The surface this binder covers lies in the C-terminal part of a WGR domain-containing protein from Paenibacillus. It takes in one strand residue, a stretch of loop and the faces of two helices, mixing charged side chains with hydrophobic ones. The binder is a 115-residue nanobody with three variable loops, CDR1, CDR2 and CDR3.

Target sequence: MMTIRHSIACDGSDVLVRETGLRSFEVSIQARINPLGKGNVLETFAGLEEAVAAAEHFCKLHAAAKEQGYHLEEGYFVKVDKPKHHVGRLLQERKSPDDLAALLLAQI

Starting nanobody: QVQLQESGGGLVQAGGSLRLSCAASGSTVSNNYVTWYRQAPGKQREWVATMYKSEFTEYASSVEGRFTLSRDNAKNTVYLQMNSLKPEDTAVYYCNLFRGRKLYWGQGTQVTVSS

Predicted structure:
């Protein structure tokens, strides 16, 4: 069934890696102060090490986005009147926090 | 030197369709984020749509379901198919390409939707 393989504390939330099947590892985020929340799936990976690296990477991306005034909404970094950015795609592309910050700052 | 050229704009009646092109040189569209914006007279520039390297696409809520991005790597061009056009879609449409931590902009193409 689903098995938690990794958990990272991230600015008031937990980022979880759950094994959901053979070669299926789900990275999700769940707010610690909302125990009734179901959390949001960010992306699924075929390997455990890849999923764990992505979970750790997410915390850095989230911090970079938050510094630029973006917030996380349903698997996207969003800000009023700006392009939304799909977090799962950023993780799959291994976008660096510095490159994300530069992209977000360049947005008009 | 990265350069972008938009084309395909014009005058169309409400309910009509247009296809915009963003042709790139000096960089490839498949290795970079390509984004469409629009700007109506006297208004701030508004995000329209983004194509990721993987061809994953995202749209502003105002155009979702009506506009579609596609890419032709052989022609190094991103297309914006605009259907069910409305007068409020009237604007200059710009594409940009993000590379080397900089945005490169085209000069824009005018889209005018008459009622």
């Amino acid at each position: 069934m689903m098995t938690i393989r990794h958990s990272i504390a991230c600015d008031g939330s937990d980022v979880l890696v759950r094994e959901t099947g053979l070669r299926s590892f789900e990275v999700s985020i769940q707010a610690r102060i909302n125990p009734l929340g179901k959390g949001n799936v960010l992306e699924t990976f075929a390997g455990l090490e890849e999923a764990v690296a992505a979970a750790e990477h997410f915390c850095k991306l989230h911090a970079a986005a938050k510094e630029q005034g973006y917030h996380l909404e349903e698997g996207y970094f969003v800000k009023v009147d700006k392009p939304k950015h799909h977090v799962g795609r950023l993780l799959q592309e291994r976008k660096s926090p510095d490159d994300l910050a530069a992209l977000l700052l360049a947005q008009i | 030197q990265v350069q972008l050229q938009e084309s395909g704009g014009g005058l169309v009646q409400a309910g009509g369709s247009l296809r915009l092109s963003c042709a790139a040189s000096g960089s490839t569209v498949s290795n970079n984020y390509v984004t469409w914006y629009r700007q109506a007279p006297g208004k701030q520039r508004e995000w329209v749509a983004t194509m990721y390297k993987s061809e994953f696409t995202e749209y502003a809520s105002s155009v979702e379901g009506r506009f579609t991005l596609s890419r032709d790597n052989a022609k190094n061009t991103v297309y914006l198919q605009m259907n069910s056009l409305k007068p409020e879609d009237t604007a200059v449409y710009y594409c940009n390409l993000f590379r080397g931590r900089k945005l490169y902009w085209g000069q824009g193409t005018q889209v005018t939707v008459s009622s």

All structures and outcomes here are computational predictions, not experimental measurements. Residues are numbered sequentially along each chain rather than by an antibody scheme. Each step edits the baseline, the best design so far, and is compared with it. The first baseline is the starting nanobody, which has no reliably predicted position on the target.

## Step 1: E58Q and F98I

E58Q removes a charge from CDR2, and F98I replaces an aromatic ring in CDR3 with a branched side chain. Neither old residue has known contacts. In this model, the edits appear to leave the binder worse at binding the target. Its placement remains uncertain, so contacts offer no explanation, and the baseline stands.

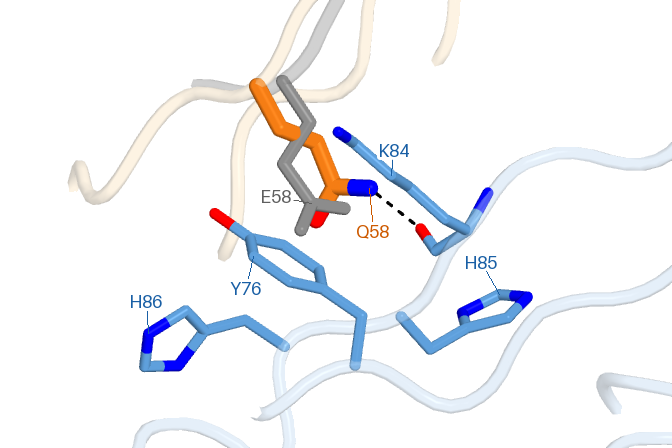
E58Q near target Tyr76, Lys84 and His86, with the old side chain gray, the new one orange and target residues blue. Each close-up shows one of several predicted models, with close polar atoms joined by dashes; some don't hold up in repeat predictions, and the text doesn't count them.

## Step 2: Y33F and Y52F

These edits strip the hydroxyls from the binder's Tyr33 in CDR1 and Tyr52 in CDR2, whose partners are still undefined. Following them, the binder is predicted to bind more weakly. Again no dependable complex emerges to show why, and both tyrosines stay.

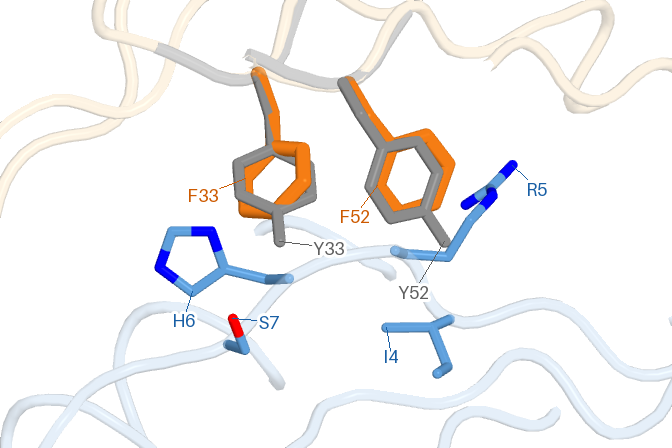
Y33F and Y52F with target Ile4, Arg5, His6 and Ser7, the old binder overlaid on the new pose.

## Step 3: S54A, F56Y and F98D

S54A removes a hydroxyl from CDR2, F56Y adds one, and F98D puts a charge into CDR3, all at positions without established contacts. With these edits, the modelled complex seems more loosely bound. The binding mode is too uncertain to suggest a cause, and none is kept.

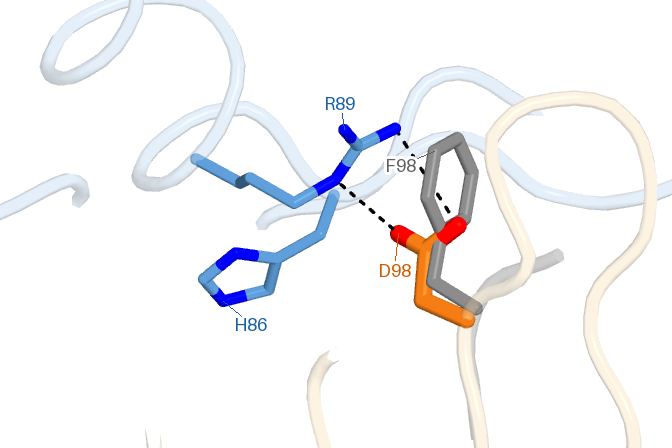
F98D with target His86 and Arg89, the old binder overlaid on the new pose.

## Step 4: E58D and R99E

E58D shortens a CDR2 acid by one carbon, while R99E reverses a charge in CDR3. Neither old residue has an assignable partner. The takeaway is that predicted binding improves greatly, and both edits enter the baseline.

The nanobody now takes up a defined position. Its Asp58 hydrogen-bonds to the target's Tyr76 and lies against both that residue and Lys84, while its Glu99 makes no consistent contact. The short acid probably suits this site, though the charge reversal may contribute indirectly.

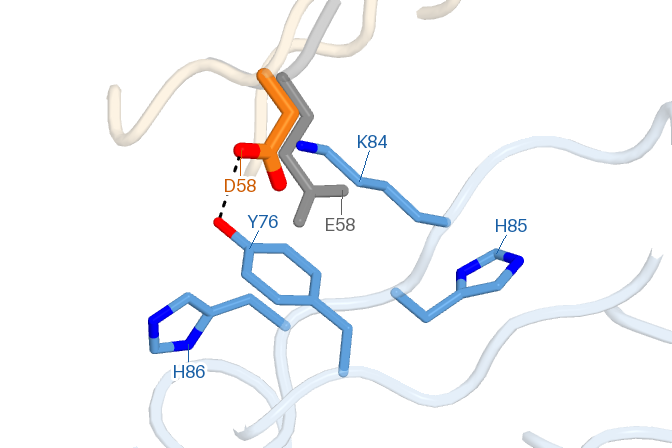
E58D beside target Tyr76, Lys84, His85 and His86.

## Step 5: R101K and L103P

Both edits fall in CDR3. The binder's Arg101 rests on the target's Asp98 and Ala102 and forms a salt bridge with Asp99, while its Leu103 meets Ala106. Modelling the pair suggests essentially unchanged binding. Lys101 retains only Ala102, and Pro103 still meets Ala106. The salt bridge may therefore be dispensable, unless proline offsets its loss. The baseline stays.

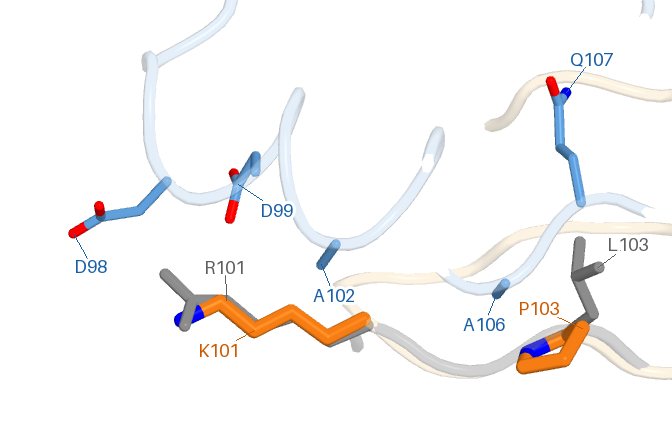
R101K and L103P beside target Asp98, Asp99, Ala102 and Ala106.

## Step 6: Y33H, S54D and L103P

The binder's Tyr33 only grazes the target's Leu90 and Glu93, its Ser54 brushes Arg89 and Glu93, and its Leu103 sits against Ala106. Compared with the baseline, the three edits produce tighter predicted binding, and all are carried forward.

His33 hydrogen-bonds to Glu93, and Asp54 forms a salt bridge with Arg89. Pro103 makes only light contact with Ala106. Elsewhere the binder's Arg101 adds a salt bridge to Asp98, and its Phe98 loses Ala102. Replacing glancing contacts with matched polar pairs plausibly explains the gain, though the edits' shares cannot be separated here.

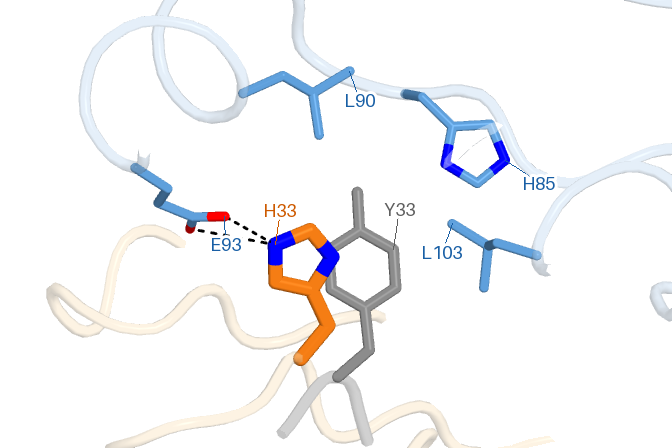
Y33H beside target His85, Leu90, Glu93 and Leu103.

## Step 7: F98Y

This edit adds a hydroxyl to the binder's Phe98, which lies on the target's Leu103 and Ala106. In this model, it appears to leave the binder no better or worse at binding. Tyr98 touches the same residues, and its hydroxyl apparently finds no partner on this nonpolar patch. Phenylalanine remains in the baseline.

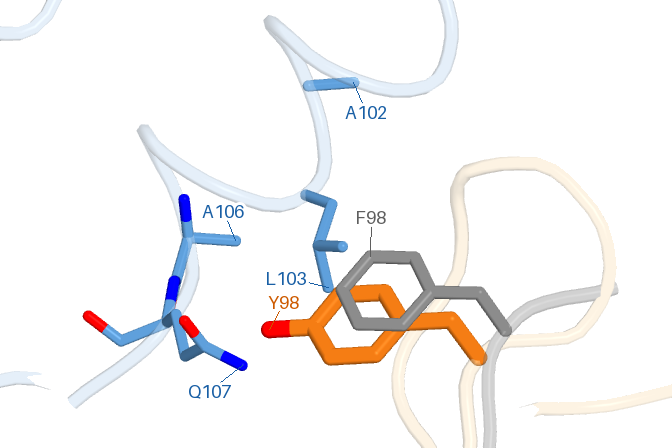
F98Y beside target Ala102, Leu103, Ala106 and Gln107.

## Step 8: K53R and D58N

In CDR2, Lys53 leans on the target's Glu93, and Asp58 holds its hydrogen bond to Tyr76 alongside Lys84. Following the two edits, the binder is expected to bind far more weakly, and neither is kept.

Arg53 gains a salt bridge and backbone hydrogen bonding with Glu93. Asn58 still touches Tyr76 and Lys84, but trades the Tyr76 hydrogen bond for one to the Lys84 backbone. Losing that bond and the negative charge is the likelier cause, although arginine could share the blame.

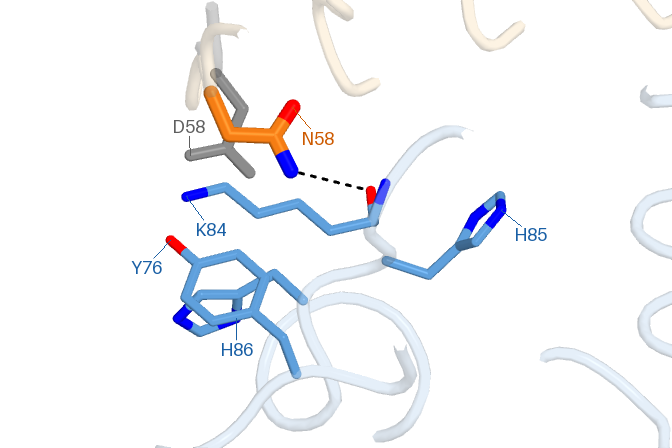
D58N beside target Tyr76, Lys84, His85 and His86.

## Step 9: D58L

Leucine, similar in shape but nonpolar, replaces the binder's Asp58 at its contact with the target's Tyr76 and Lys84. With this edit, the predicted complex seems much more loosely bound. The nanobody can no longer be placed reliably, which suggests that the carboxylate anchors the whole arrangement. Asp58 stays.

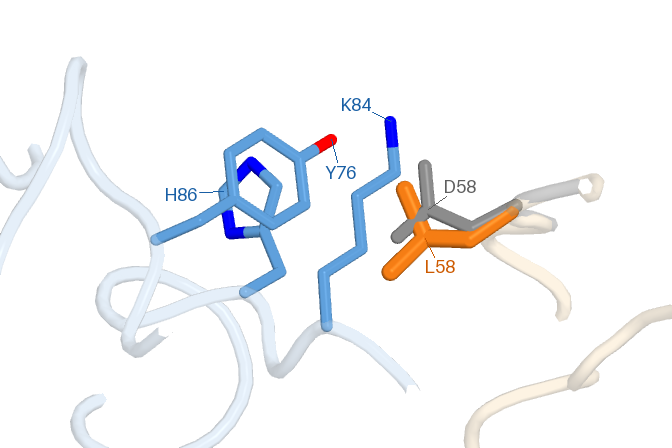
D58L with target Tyr76, Lys84 and His86, the variant overlaid on the earlier design's pose.

## Step 10: F98V

A small, branched side chain replaces the binder's Phe98 over the target's Leu103 and Ala106. Here the computed binding improves, and Val98 joins the baseline.

Valine keeps both contacts, and the binder's Pro103 settles against Ala106. Meanwhile its Arg101 loses the Asp98 salt bridge and some contact with Asp99, and its Lys53 approaches the like-charged Lys95. The contacts do not fully explain the gain, but less bulk may let CDR3 sit more comfortably on the helix.

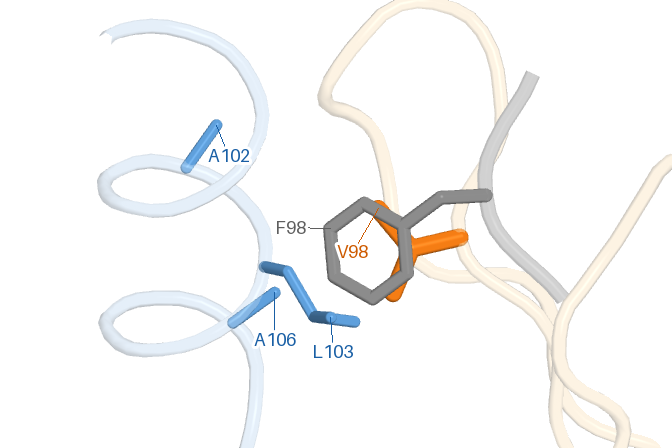
F98V beside target Ala102, Leu103 and Ala106.

## Step 11: V98A, R101L and P103A

These edits alter three CDR3 contacts: Val98 with the target's Leu103 and Ala106, Arg101 with Asp98, Asp99 and Ala102, and Pro103 with Ala106. Modelling suggests much poorer binding, so the baseline is retained.

Ala98 scarcely reaches Leu103, and Ala103 only skims Ala106. Leu101 keeps Asp98 and Ala102 but cannot form a salt bridge. Thinner hydrophobic contact and the missing charge may both matter.

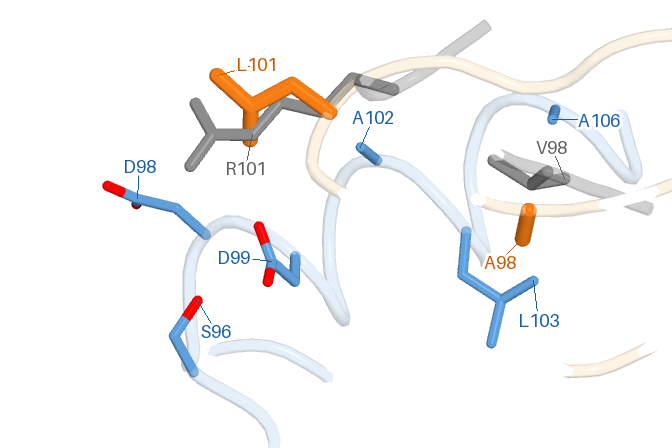
V98A and R101L beside target Asp98, Asp99, Ala102, Leu103 and Ala106.

## Step 12: Y52W and D58N

The binder's Tyr52 hydrogen-bonds to the backbone of the target's His86 and nestles against His86 and Arg89. Its Asp58 engages Tyr76 and Lys84. Relative to the baseline, this pair of edits produces far looser predicted binding and is discarded. No trustworthy placement survives. Tryptophan is bulkier and lacks the hydroxyl, but D58N also accompanied the drop in step 8, so tryptophan's own cost is unknown.

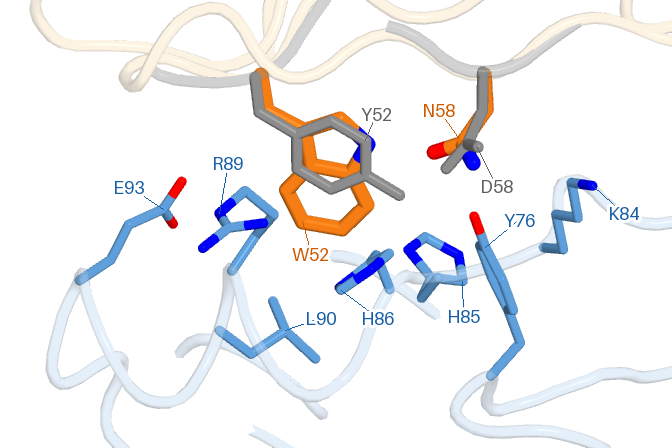
Y52W and D58N with target Tyr76, Lys84, His86 and Arg89, the variant overlaid on the earlier design's pose.

## Step 13: E55G, D58E and R101K

The binder's Glu55 has no lasting target contact, its Asp58 meets Tyr76 and Lys84, and its Arg101 pairs with Asp99. In this model, the edits appear to leave the binder much worse at binding, and none is adopted.

Gly55 also touches nothing consistently, and Lys101 forms its salt bridge with Asp98 instead. Glu58 keeps the Tyr76 hydrogen bond but loses Lys84. Since lysine was tolerated in step 5, suspicion falls on the longer acid, or on glycine loosening CDR2.

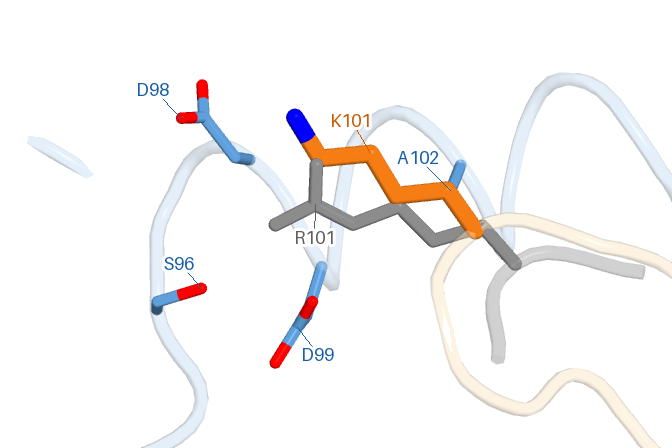
R101K beside target Ser96, Asp98, Asp99 and Ala102.

## Step 14: D54S

This edit restores the original serine where the binder's Asp54 forms a salt bridge with the target's Arg89. Following it, the binder is predicted to bind more weakly. Ser54 makes only a glancing contact with Arg89. Because nothing else is edited, this supports a real contribution from the charge pair within the model, and Asp54 is retained.

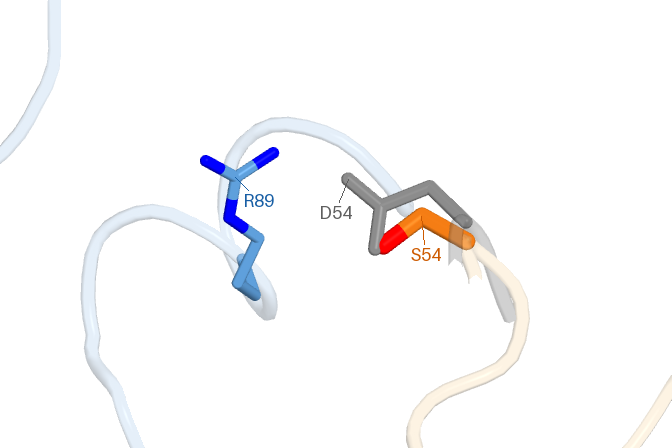
D54S beside target Arg89.

## Step 15: F56P, V98L and R101L

The binder's Phe56 lies against the target's His86 and Arg89, its Val98 covers Leu103 and Ala106, and its Arg101 contacts Asp98, Asp99 and Ala102. With these edits, the modelled complex seems more loosely bound, and the baseline stands.

The nanobody shifts. Pro56 has no stable contact, Leu98 keeps only Leu103, and Leu101 moves onto Leu90, Lys95, Asp99 and Leu100. The binder's framework gains contacts through Arg45 and Trp47, but its His33 loses Glu93 and its Tyr37 loses Pro83. The new arrangement apparently fails to repay what it gives up.

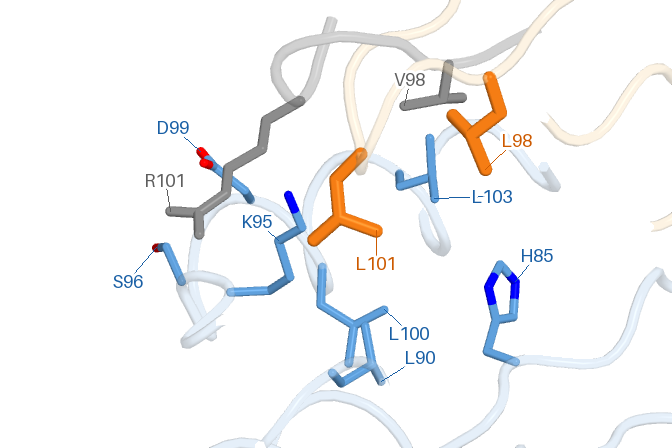
V98L and R101L with target Leu90, Lys95, Asp99, Leu100 and Leu103, the old binder overlaid on the new pose.

## Step 16: Y52G, Y59V and R101W

The binder's Tyr52 engages the target's His86 and Arg89, its neighbouring CDR2 residue Tyr59 brushes Lys84, and its Arg101 pairs with Asp99. The upshot is that predicted binding deteriorates sharply, and the edits are dropped. The complex loses its defined geometry. Removing the Tyr52 side chain is a plausible cause, as is putting a bulky, uncharged ring beside the target's acids.

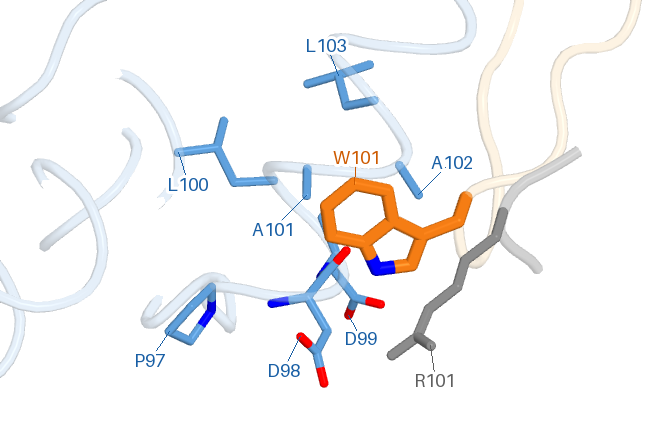
R101W with target Asp98, Asp99, Ala102 and Leu103, the variant overlaid on the earlier design's pose.

## Step 17: D58V

Valine replaces the binder's Asp58, the hydrogen-bond partner of the target's Tyr76 and neighbour of Lys84. Modelling suggests far poorer binding. Val58 still touches both residues, and the binder's Tyr37 gains Gln107, but the hydrogen bond and charge are gone. As with leucine, a nonpolar side chain seems unable to stand in for the acid, so Asp58 stays.

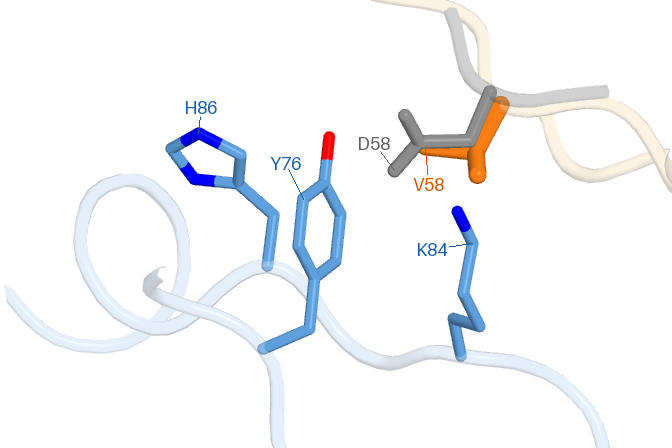
D58V beside target Tyr76, Lys84 and His86.

## Step 18: K53E, Y59F and R101H

The binder's Lys53 touches the target's Glu93 near the positive Lys95, its Tyr59 grazes Lys84, and its Arg101 pairs with Asp99. Against the baseline, the edits produce roughly equivalent predicted binding and are not carried forward.

Glu53 gains a salt bridge with Lys95 and a backbone hydrogen bond to Glu93, but now sits near Glu93's like charge. Phe59 still grazes Lys84, and His101 hydrogen-bonds to Asp99. The binder's His33 and Val98 add some packing. Gains and losses may simply cancel.

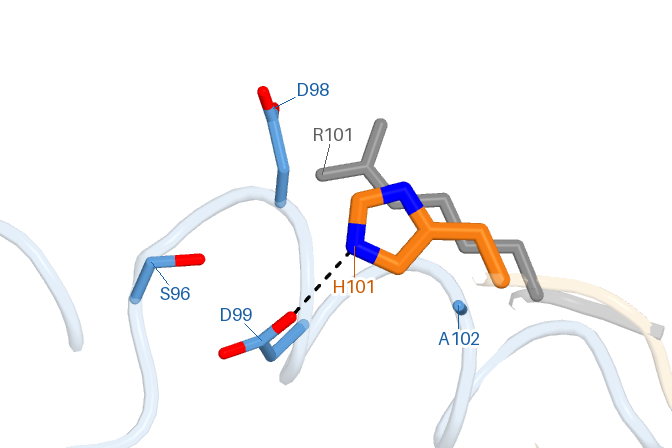
R101H beside target Ser96, Asp98, Asp99 and Ala102.

## What this target favors

The best design is the baseline reached in step 10, carrying Y33H, S54D, E58D, F98V, R99E and L103P. It has a confidently modelled interface and is predicted to bind far better than the starting nanobody.

Final sequence: QVQLQESGGGLVQAGGSLRLSCAASGSTVSNNHVTWYRQAPGKQREWVATMYKDEFTDYASSVEGRFTLSRDNAKNTVYLQMNSLKPEDTAVYYCNLVEGRKPYWGQGTQVTVSS

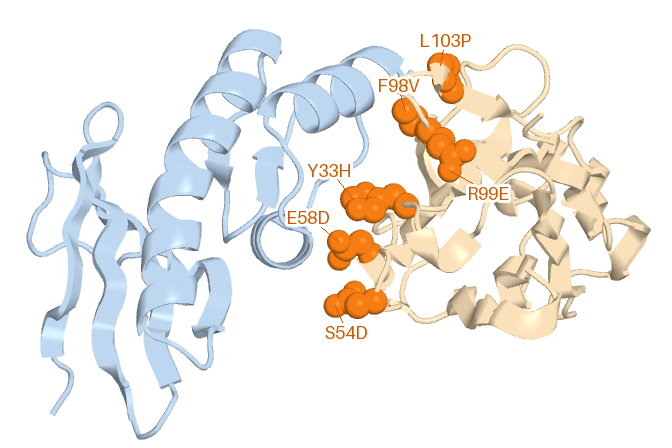
The final complex, with the target pale blue, the binder pale orange and side chains that differ from the start as orange spheres.

The predictions most clearly favor aspartate at binder position 58, short and charged, against the target's Tyr76 and Lys84. They also favor an acid at 54 opposite Arg89. The binder's His33 supplies a hydrogen bond to Glu93, its aromatic Tyr52 and Phe56 cover His86 and Arg89, and its framework Tyr37 and Trp47 meet the loop around Pro83. None of these five is tested alone.

In CDR3, the predictions prefer compact valine at 98 over an aromatic ring on the target's Leu103 and Ala106, with Pro103 alongside. Position 101 appears to accept arginine, lysine or histidine near Asp98 and Asp99. Position 53, between the opposite charges of Glu93 and Lys95, shows no clear charge preference.

The changes to avoid are nonpolar residues at 58 and loss of the acid at 54. Less certainly, since they come with other edits, the predictions also disfavor asparagine or glutamate at 58, replacing Tyr52 or Phe56, alanine at 98 and 103, and hydrophobic residues at 101.